# Shaping a nanobody against the chaperone SecB

The starting design is a 115-residue nanobody that lies across several loops of SecB, a protein-export chaperone from Lactobacillaceae. Its CDR2 runs along one stretch of target backbone, its framework and CDR1 meet another, and its CDR3 reaches a helix. All structures and binding outcomes here come from computation, and none has been measured.

Target sequence: MTVLNFEGYRVTNMSYTQNDNFKKPQENLSFNPKFGVRLVTDDVNKAKVILTFASENELPFNVKVTLEGNFKYNASEDEINFGFEKLLRKNATAILFPYLRAIVSQLTTMGNEYQPLLIPAMNIGALLEKKEENNENSETK

Starting nanobody: QVQLQESGGGLVQAGGSLRLSCAASGSLADSLAATWYRQAPGKQREWVATMILLTQLYYASSVEGRFTLSRDNAKNTVYLQMNSLKPEDTAVYYCNLKDLDGRYWGQGTQVTVSS

Predicted starting complex, target first:
Amino acid sequence: MTVLNFEGYRVTNMSYTQNDNFKKPQENLSFNPKFGVRLVTDDVNKAKVILTFASENELPFNVKVTLEGNFKYNASEDEINFGFEKLLRKNATAILFPYLRAIVSQLTTMGNEYQPLLIPAMNIGALLEKKEENNENSETK
Amino acid sequence: QVQLQESGGGLVQAGGSLRLSCAASGSLADSLAATWYRQAPGKQREWVATMILLTQLYYASSVEGRFTLSRDNAKNTVYLQMNSLKPEDTAVYYCNLKDLDGRYWGQGTQVTVSS
């Protein structure tokens, strides 16, 4: 049985700028923020998960936050298989996501001009896993 | 697959109020944006109002100050409160949700404002 131990996170990027060119939606609203997750497994029992949120050019402000979470797991080499990385990515993202939500809220609050951006509690791990599979299919071959 | 059901439309006299509801079959918390559009007979569909995530609210100039968006995540419902209604607000109102996978539409609810 694999146990994922969360060992903390750090913020590796945090930016907020005003969008001087913001224009109210007129016909079709486009809001396509970037949610990204990357898994880095340098050692057998250690993983880093990098979680990114970015919103650019679609709101009165631009915001970008990147977190790096550190994890340990206790799986033998025989237990590691193709689906293990997806499960690890999903679970680590679920652990990190509340921190991302809090940081985005705090950062956008500090702008003190617009309503803070509040990301709801969503099943982001499952949604990003689906998006990751689509991107892999597009980029392979 | 998210399914949407609008309700709350009807016939109302000018100056009156209606509240439209857009109930989602899935978790509304997974949505990035919720938008109301409207379409009158013989006209193109018109953007009315958009909520991005929980707090970013935008309104078309024609409805600003009269219409208000809100949401209730426990009920998986987005609301459009329409006050000071005018005959030109007569249309079928459509709810649209956008998540990471795509956009979803409801069937629409008729709003008719008589003078």

Numbering is sequential along each chain, without an antibody scheme, and residues belong to the nanobody unless assigned to the target. Each mutant is built on, and compared with, the working design, the best so far.

## The edge of CDR2 and the middle of CDR1

What does L57K do at a CDR2 position with no steady hold on the target? The mutant ranks about the same. The lysine finds no lasting partner either, and contacts elsewhere are merely traded.

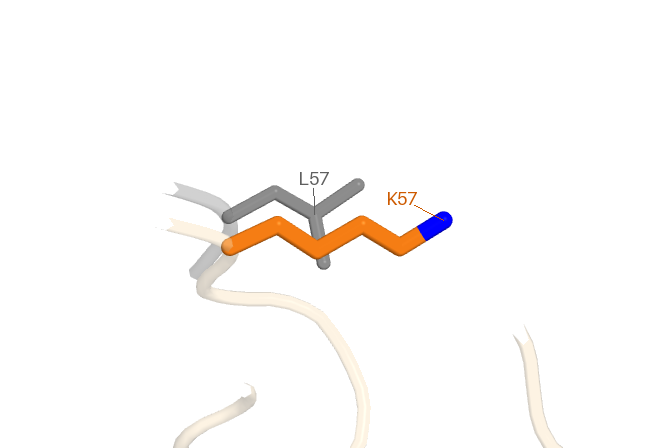
L57K, with no target residue near enough to draw; close-ups show old side chains in gray, new ones in orange and target residues in blue. Only one of the repeated predictions is pictured each time, with dashes for its possible hydrogen bonds; the description keeps to bonds found in a majority of the models.

In CDR1, A33 rests against target L29. Is there room for A33R? Predicted affinity increases, and this becomes the working design. The arginine hydrogen-bonds to the backbone of target L29, while T35 and Y37 gain hydrogen bonds to target N28. Although Y59 and R103 each lose a bond, the long polar side chain probably helps secure this loop.

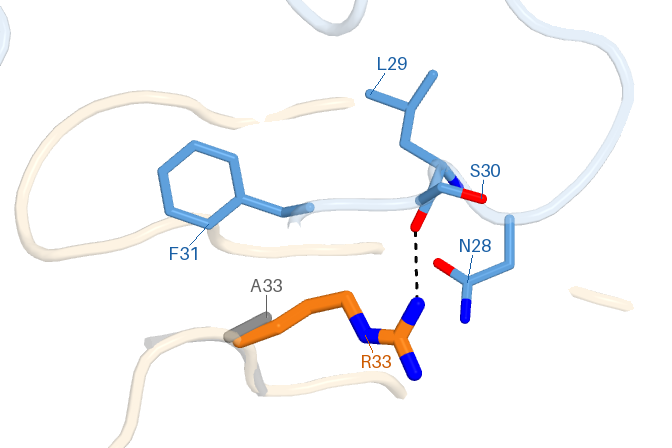
A33R beside target N28, L29, S30 and F31.

T55 hydrogen-bonds to the backbone of target P116 and leans on target L118. How does T55S+L57K fare? Predicted affinity is essentially unchanged. The serine adds a bond to the backbone of target L118, and the backbone of K57 bonds to target Q115, but I52 and Q56 lose some packing, perhaps cancelling the gain.

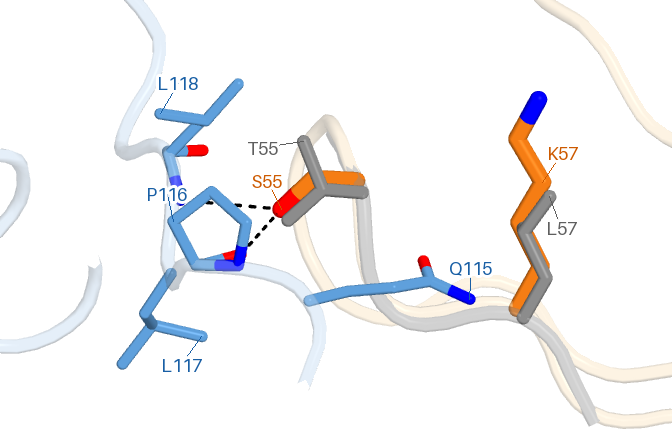
T55S+L57K with target Q115, P116, L117 and L118.

## Leucines and polar residues around the binding face

L100 in CDR3 lies against L127 of the target helix. What comes of a larger hydrophobic group, L100F? The ranking barely moves. The ring reaches target F35 as well as L127, so an extra contact need not bring an advantage.

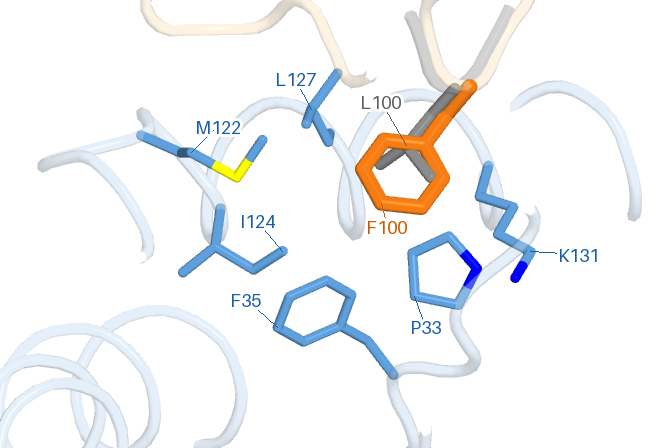
L100F among target residues including F35, I124 and L127.

L53 in CDR2 nestles among target F31, L117, I119 and P120. Does the isomer swap L53I matter? The mutant ranks far worse, and no reliable bound arrangement emerges. With no contacts to inspect, we can only suspect that branching closer to the backbone spoils a close fit.

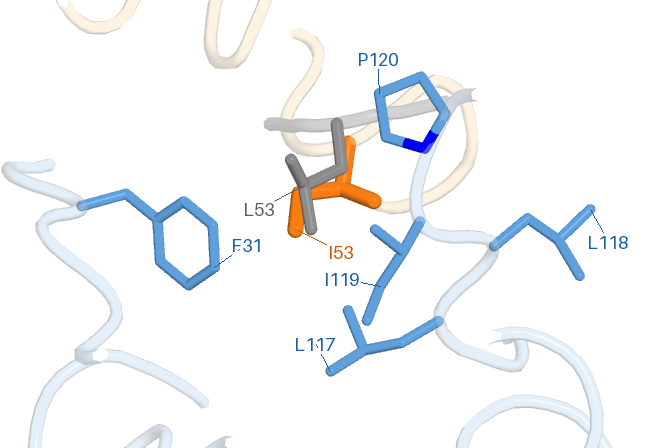
L53I with target F31, L117, L118, I119 and P120.

In the working design, T50 of CDR2 hydrogen-bonds to target N28. Can T50H offer more? It is predicted to diminish binding. Histidine touches target P25 and L29, but both position 50 and T35 lose their bonds to target N28. The ring probably disturbs a polar cluster that suits a small hydroxyl.

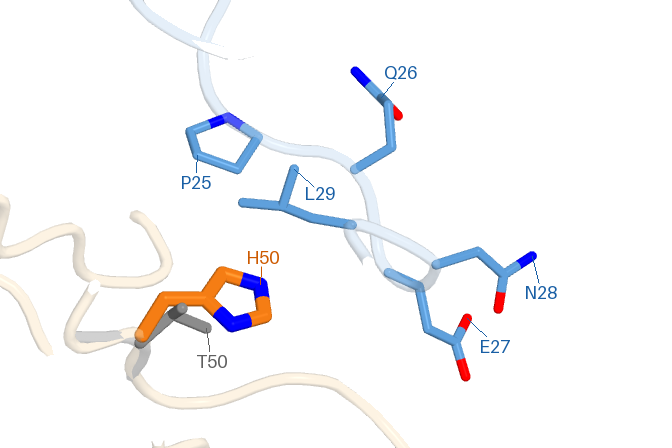
T50H beside the target loop from P25 to L29.

How does the contact between L100 and target L127 respond to L100Q? Predicted affinity is much lower. Glutamine still touches that leucine, but its amide is presumably a poor match for a greasy surface that accepts both leucine and phenylalanine.

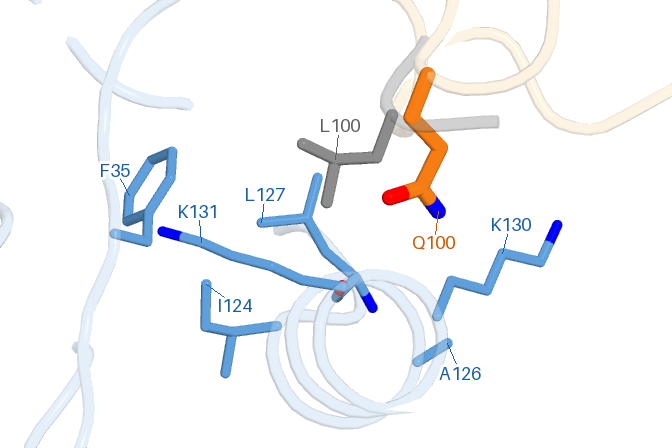
L100Q near target residues including F35, L127 and K130.

## CDR2 and its neighbours

Q56 sits against target F61 and L117 and hydrogen-bonds to the backbone of target Q115 and P116. What happens with Q56Y? Predicted affinity decreases sharply. Tyrosine keeps the packing, adds target L59 and loses only the bond to target P116. That hardly explains so large a drop, though the ring's bulk may be awkward here.

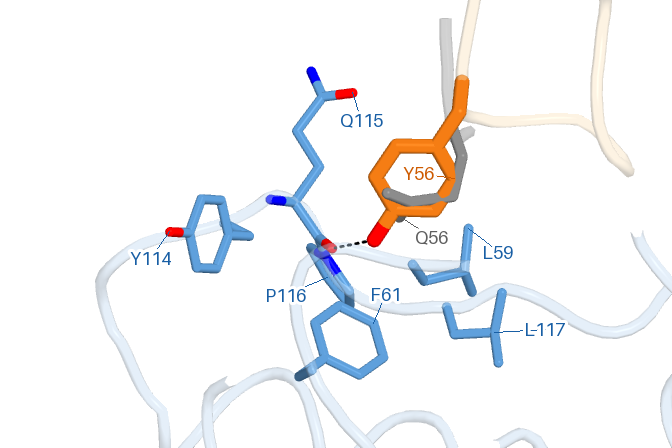
Q56Y with target residues including L59, F61, Q115 and L117.

Q56P+L100F replaces the same glutamine along with the leucine facing target L127. Where does this pair rank? It ranks worse. The nanobody shifts, the proline only grazes target Q115, and T35 lets go of target N28, while F100 again meets target F35 and L127. Since L100F alone changes little, the proline in this setting is the likelier cause.

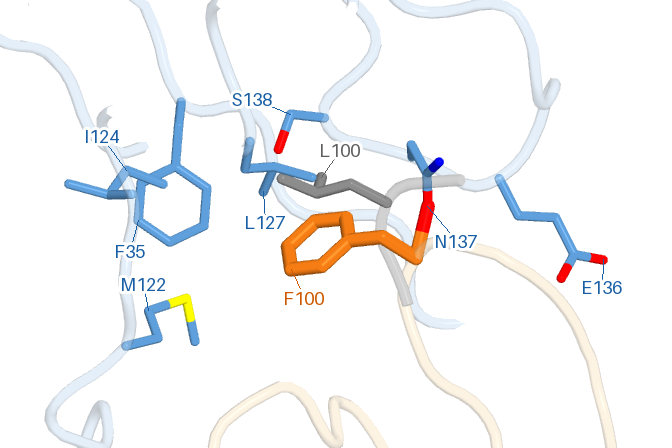
The L100F substitution of this pair, near target F35, M122, I124 and L127.

I52 contacts target L29, F31 and L59. L54 covers target L118 and P120 and forms a backbone-to-backbone hydrogen bond with that L118. What follows from I52K+L54I? Predicted affinity is lower. The lysine bonds to the backbone of target E58 but leaves target L29, the isoleucine loses the backbone pairing, and T35 and Y37 lose their bonds to target N28. A charge among hydrophobic residues or a distorted backbone could be responsible; the pair cannot tell us which.

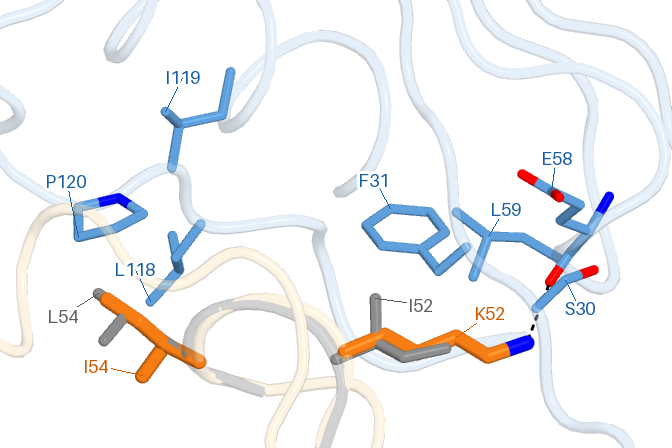
I52K+L54I with target residues including F31, E58, L59 and L118.

T35 in CDR1 bonds to target N28, and T55 to the backbone of target P116. Do these sites welcome the charges of T35R+T55E? The pair is predicted to diminish binding greatly. Both bonds disappear, and R35 bonds to the backbone of target L29 as R33 loses that role. The arginines may compete, and glutamate cannot donate a hydrogen bond as a hydroxyl does, but neither substitution is tested alone.

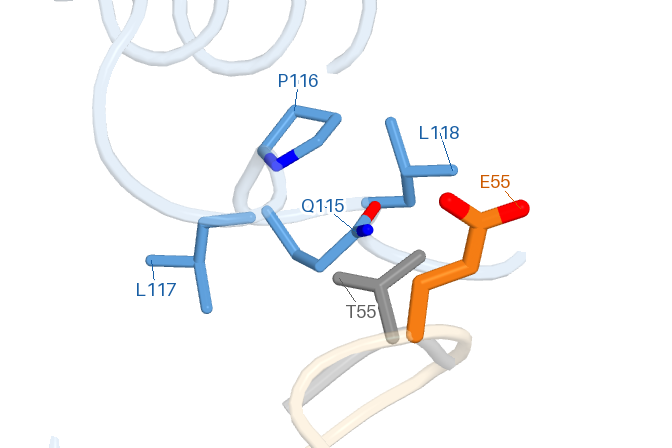
The T55E substitution of this pair, beside target Q115 to L118.

Consider T50 and its bond to target N28 again. What about a hydrophobic replacement, T50L? It ranks far worse. Leucine, like histidine, meets target P25 and L29, and now positions 35, 37 and 50 all lose their bonds to target N28. Both results suggest that added packing cannot replace this network.

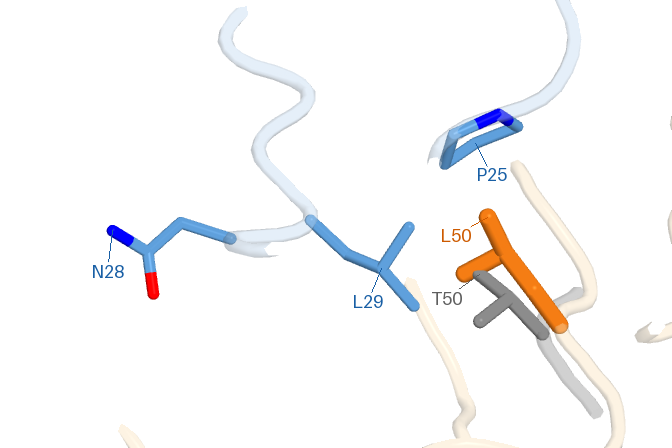
T50L with target P25, N28 and L29.

## CDR1 and the backbone contacts of CDR2

L32 in CDR1 lies on target F31 and P33. Is L32R a match for that surface? Predicted affinity decreases steeply, and the complex cannot be modelled with confidence. A plausible reason is the cost of pressing a charge against two nonpolar rings.

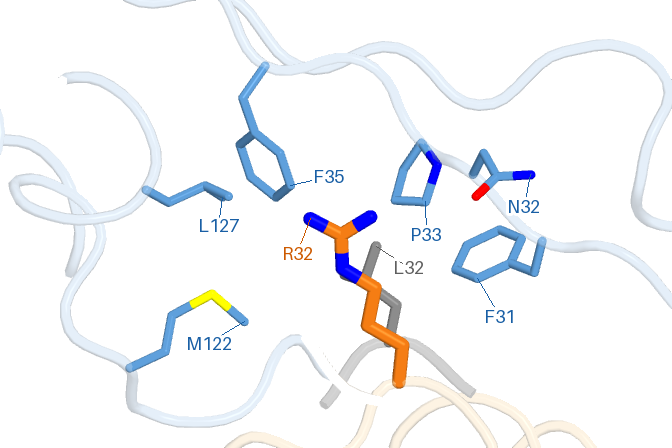
L32R among target residues including F31, P33 and F35.

A29 in CDR1 only brushes target P120, A121 and M122, while L100 touches target L127. What does A29G+L100I change? Predicted affinity stays about level. Glycine makes no steady contact, and isoleucine keeps the one with target L127. Position 29 seems peripheral, and position 100 appears to need hydrophobicity more than an exact shape.

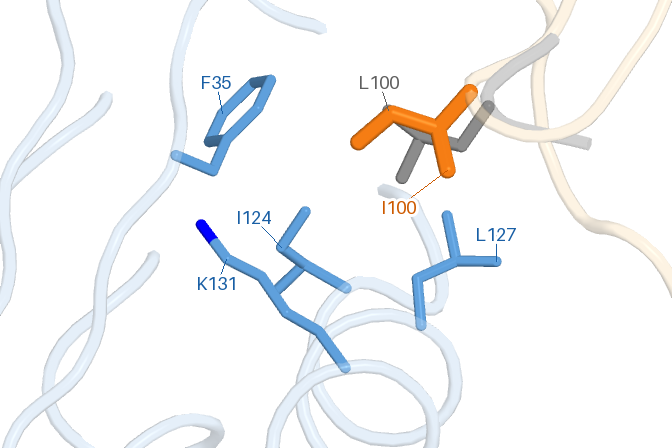
The L100I substitution of this pair, near target F35, I124, L127 and K131.

T55 and Q56 together bond to the backbone of target Q115 and P116 and touch target F61, L117 and L118. What results from T55S+Q56P? The pair is predicted to boost binding and becomes the working design. Serine keeps the bond to target P116 and pairs its backbone with target L118, proline settles against target Q115 and L117, and the backbone of L57 bonds to target Q115. Neither substitution helped in its earlier pairing, so they may depend on each other, with the smaller serine letting a proline-stiffened loop lie along the target.

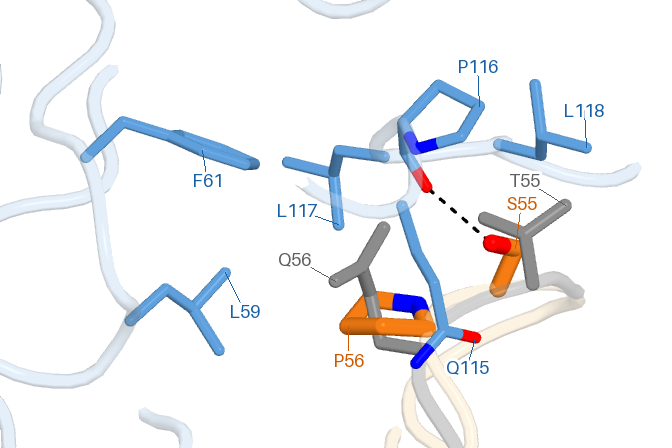
T55S+Q56P with target residues including Q115, P116, L117 and L118.

## What SecB asks of a binder

The best design carries A33R+T55S+Q56P. It ranks far better than the start, and its interface is predicted with confidence.

Final nanobody: QVQLQESGGGLVQAGGSLRLSCAASGSLADSLRATWYRQAPGKQREWVATMILLSPLYYASSVEGRFTLSRDNAKNTVYLQMNSLKPEDTAVYYCNLKDLDGRYWGQGTQVTVSS

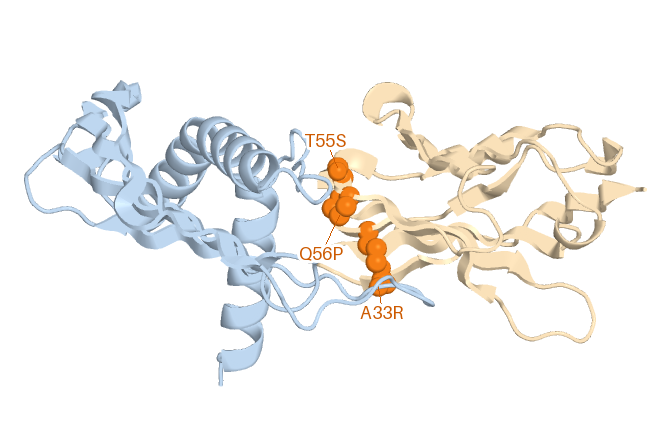
The whole final complex, with the target in pale blue, the nanobody in pale orange and the changed side chains as orange spheres.

The predictions favor a polar grip on the target's N28–L29 loop, with arginine at 33 reaching the backbone and the hydroxyls of T35, Y37 and T50 around the asparagine. Along target Q115 to L118, they favor backbone hydrogen bonds from L54, S55 and L57, with serine at 55 and proline at 56 introduced together.

They also favor leucine at 32 and specifically at 53, facing the hydrophobic surface around target F31, P33 and L117. Position 100 accepts leucine or phenylalanine against target L127, and apparently isoleucine too. The salt bridges from E64 to target K24 and from D101 to target K130 persist, though their worth is untested. Positions 29 and 57 look tolerant.

The predictions argue against arginine at 32, isoleucine at 53, histidine or leucine at 50, tyrosine at 56 and glutamine at 100, and against the pairs I52K+L54I, T35R+T55E and Q56P+L100F.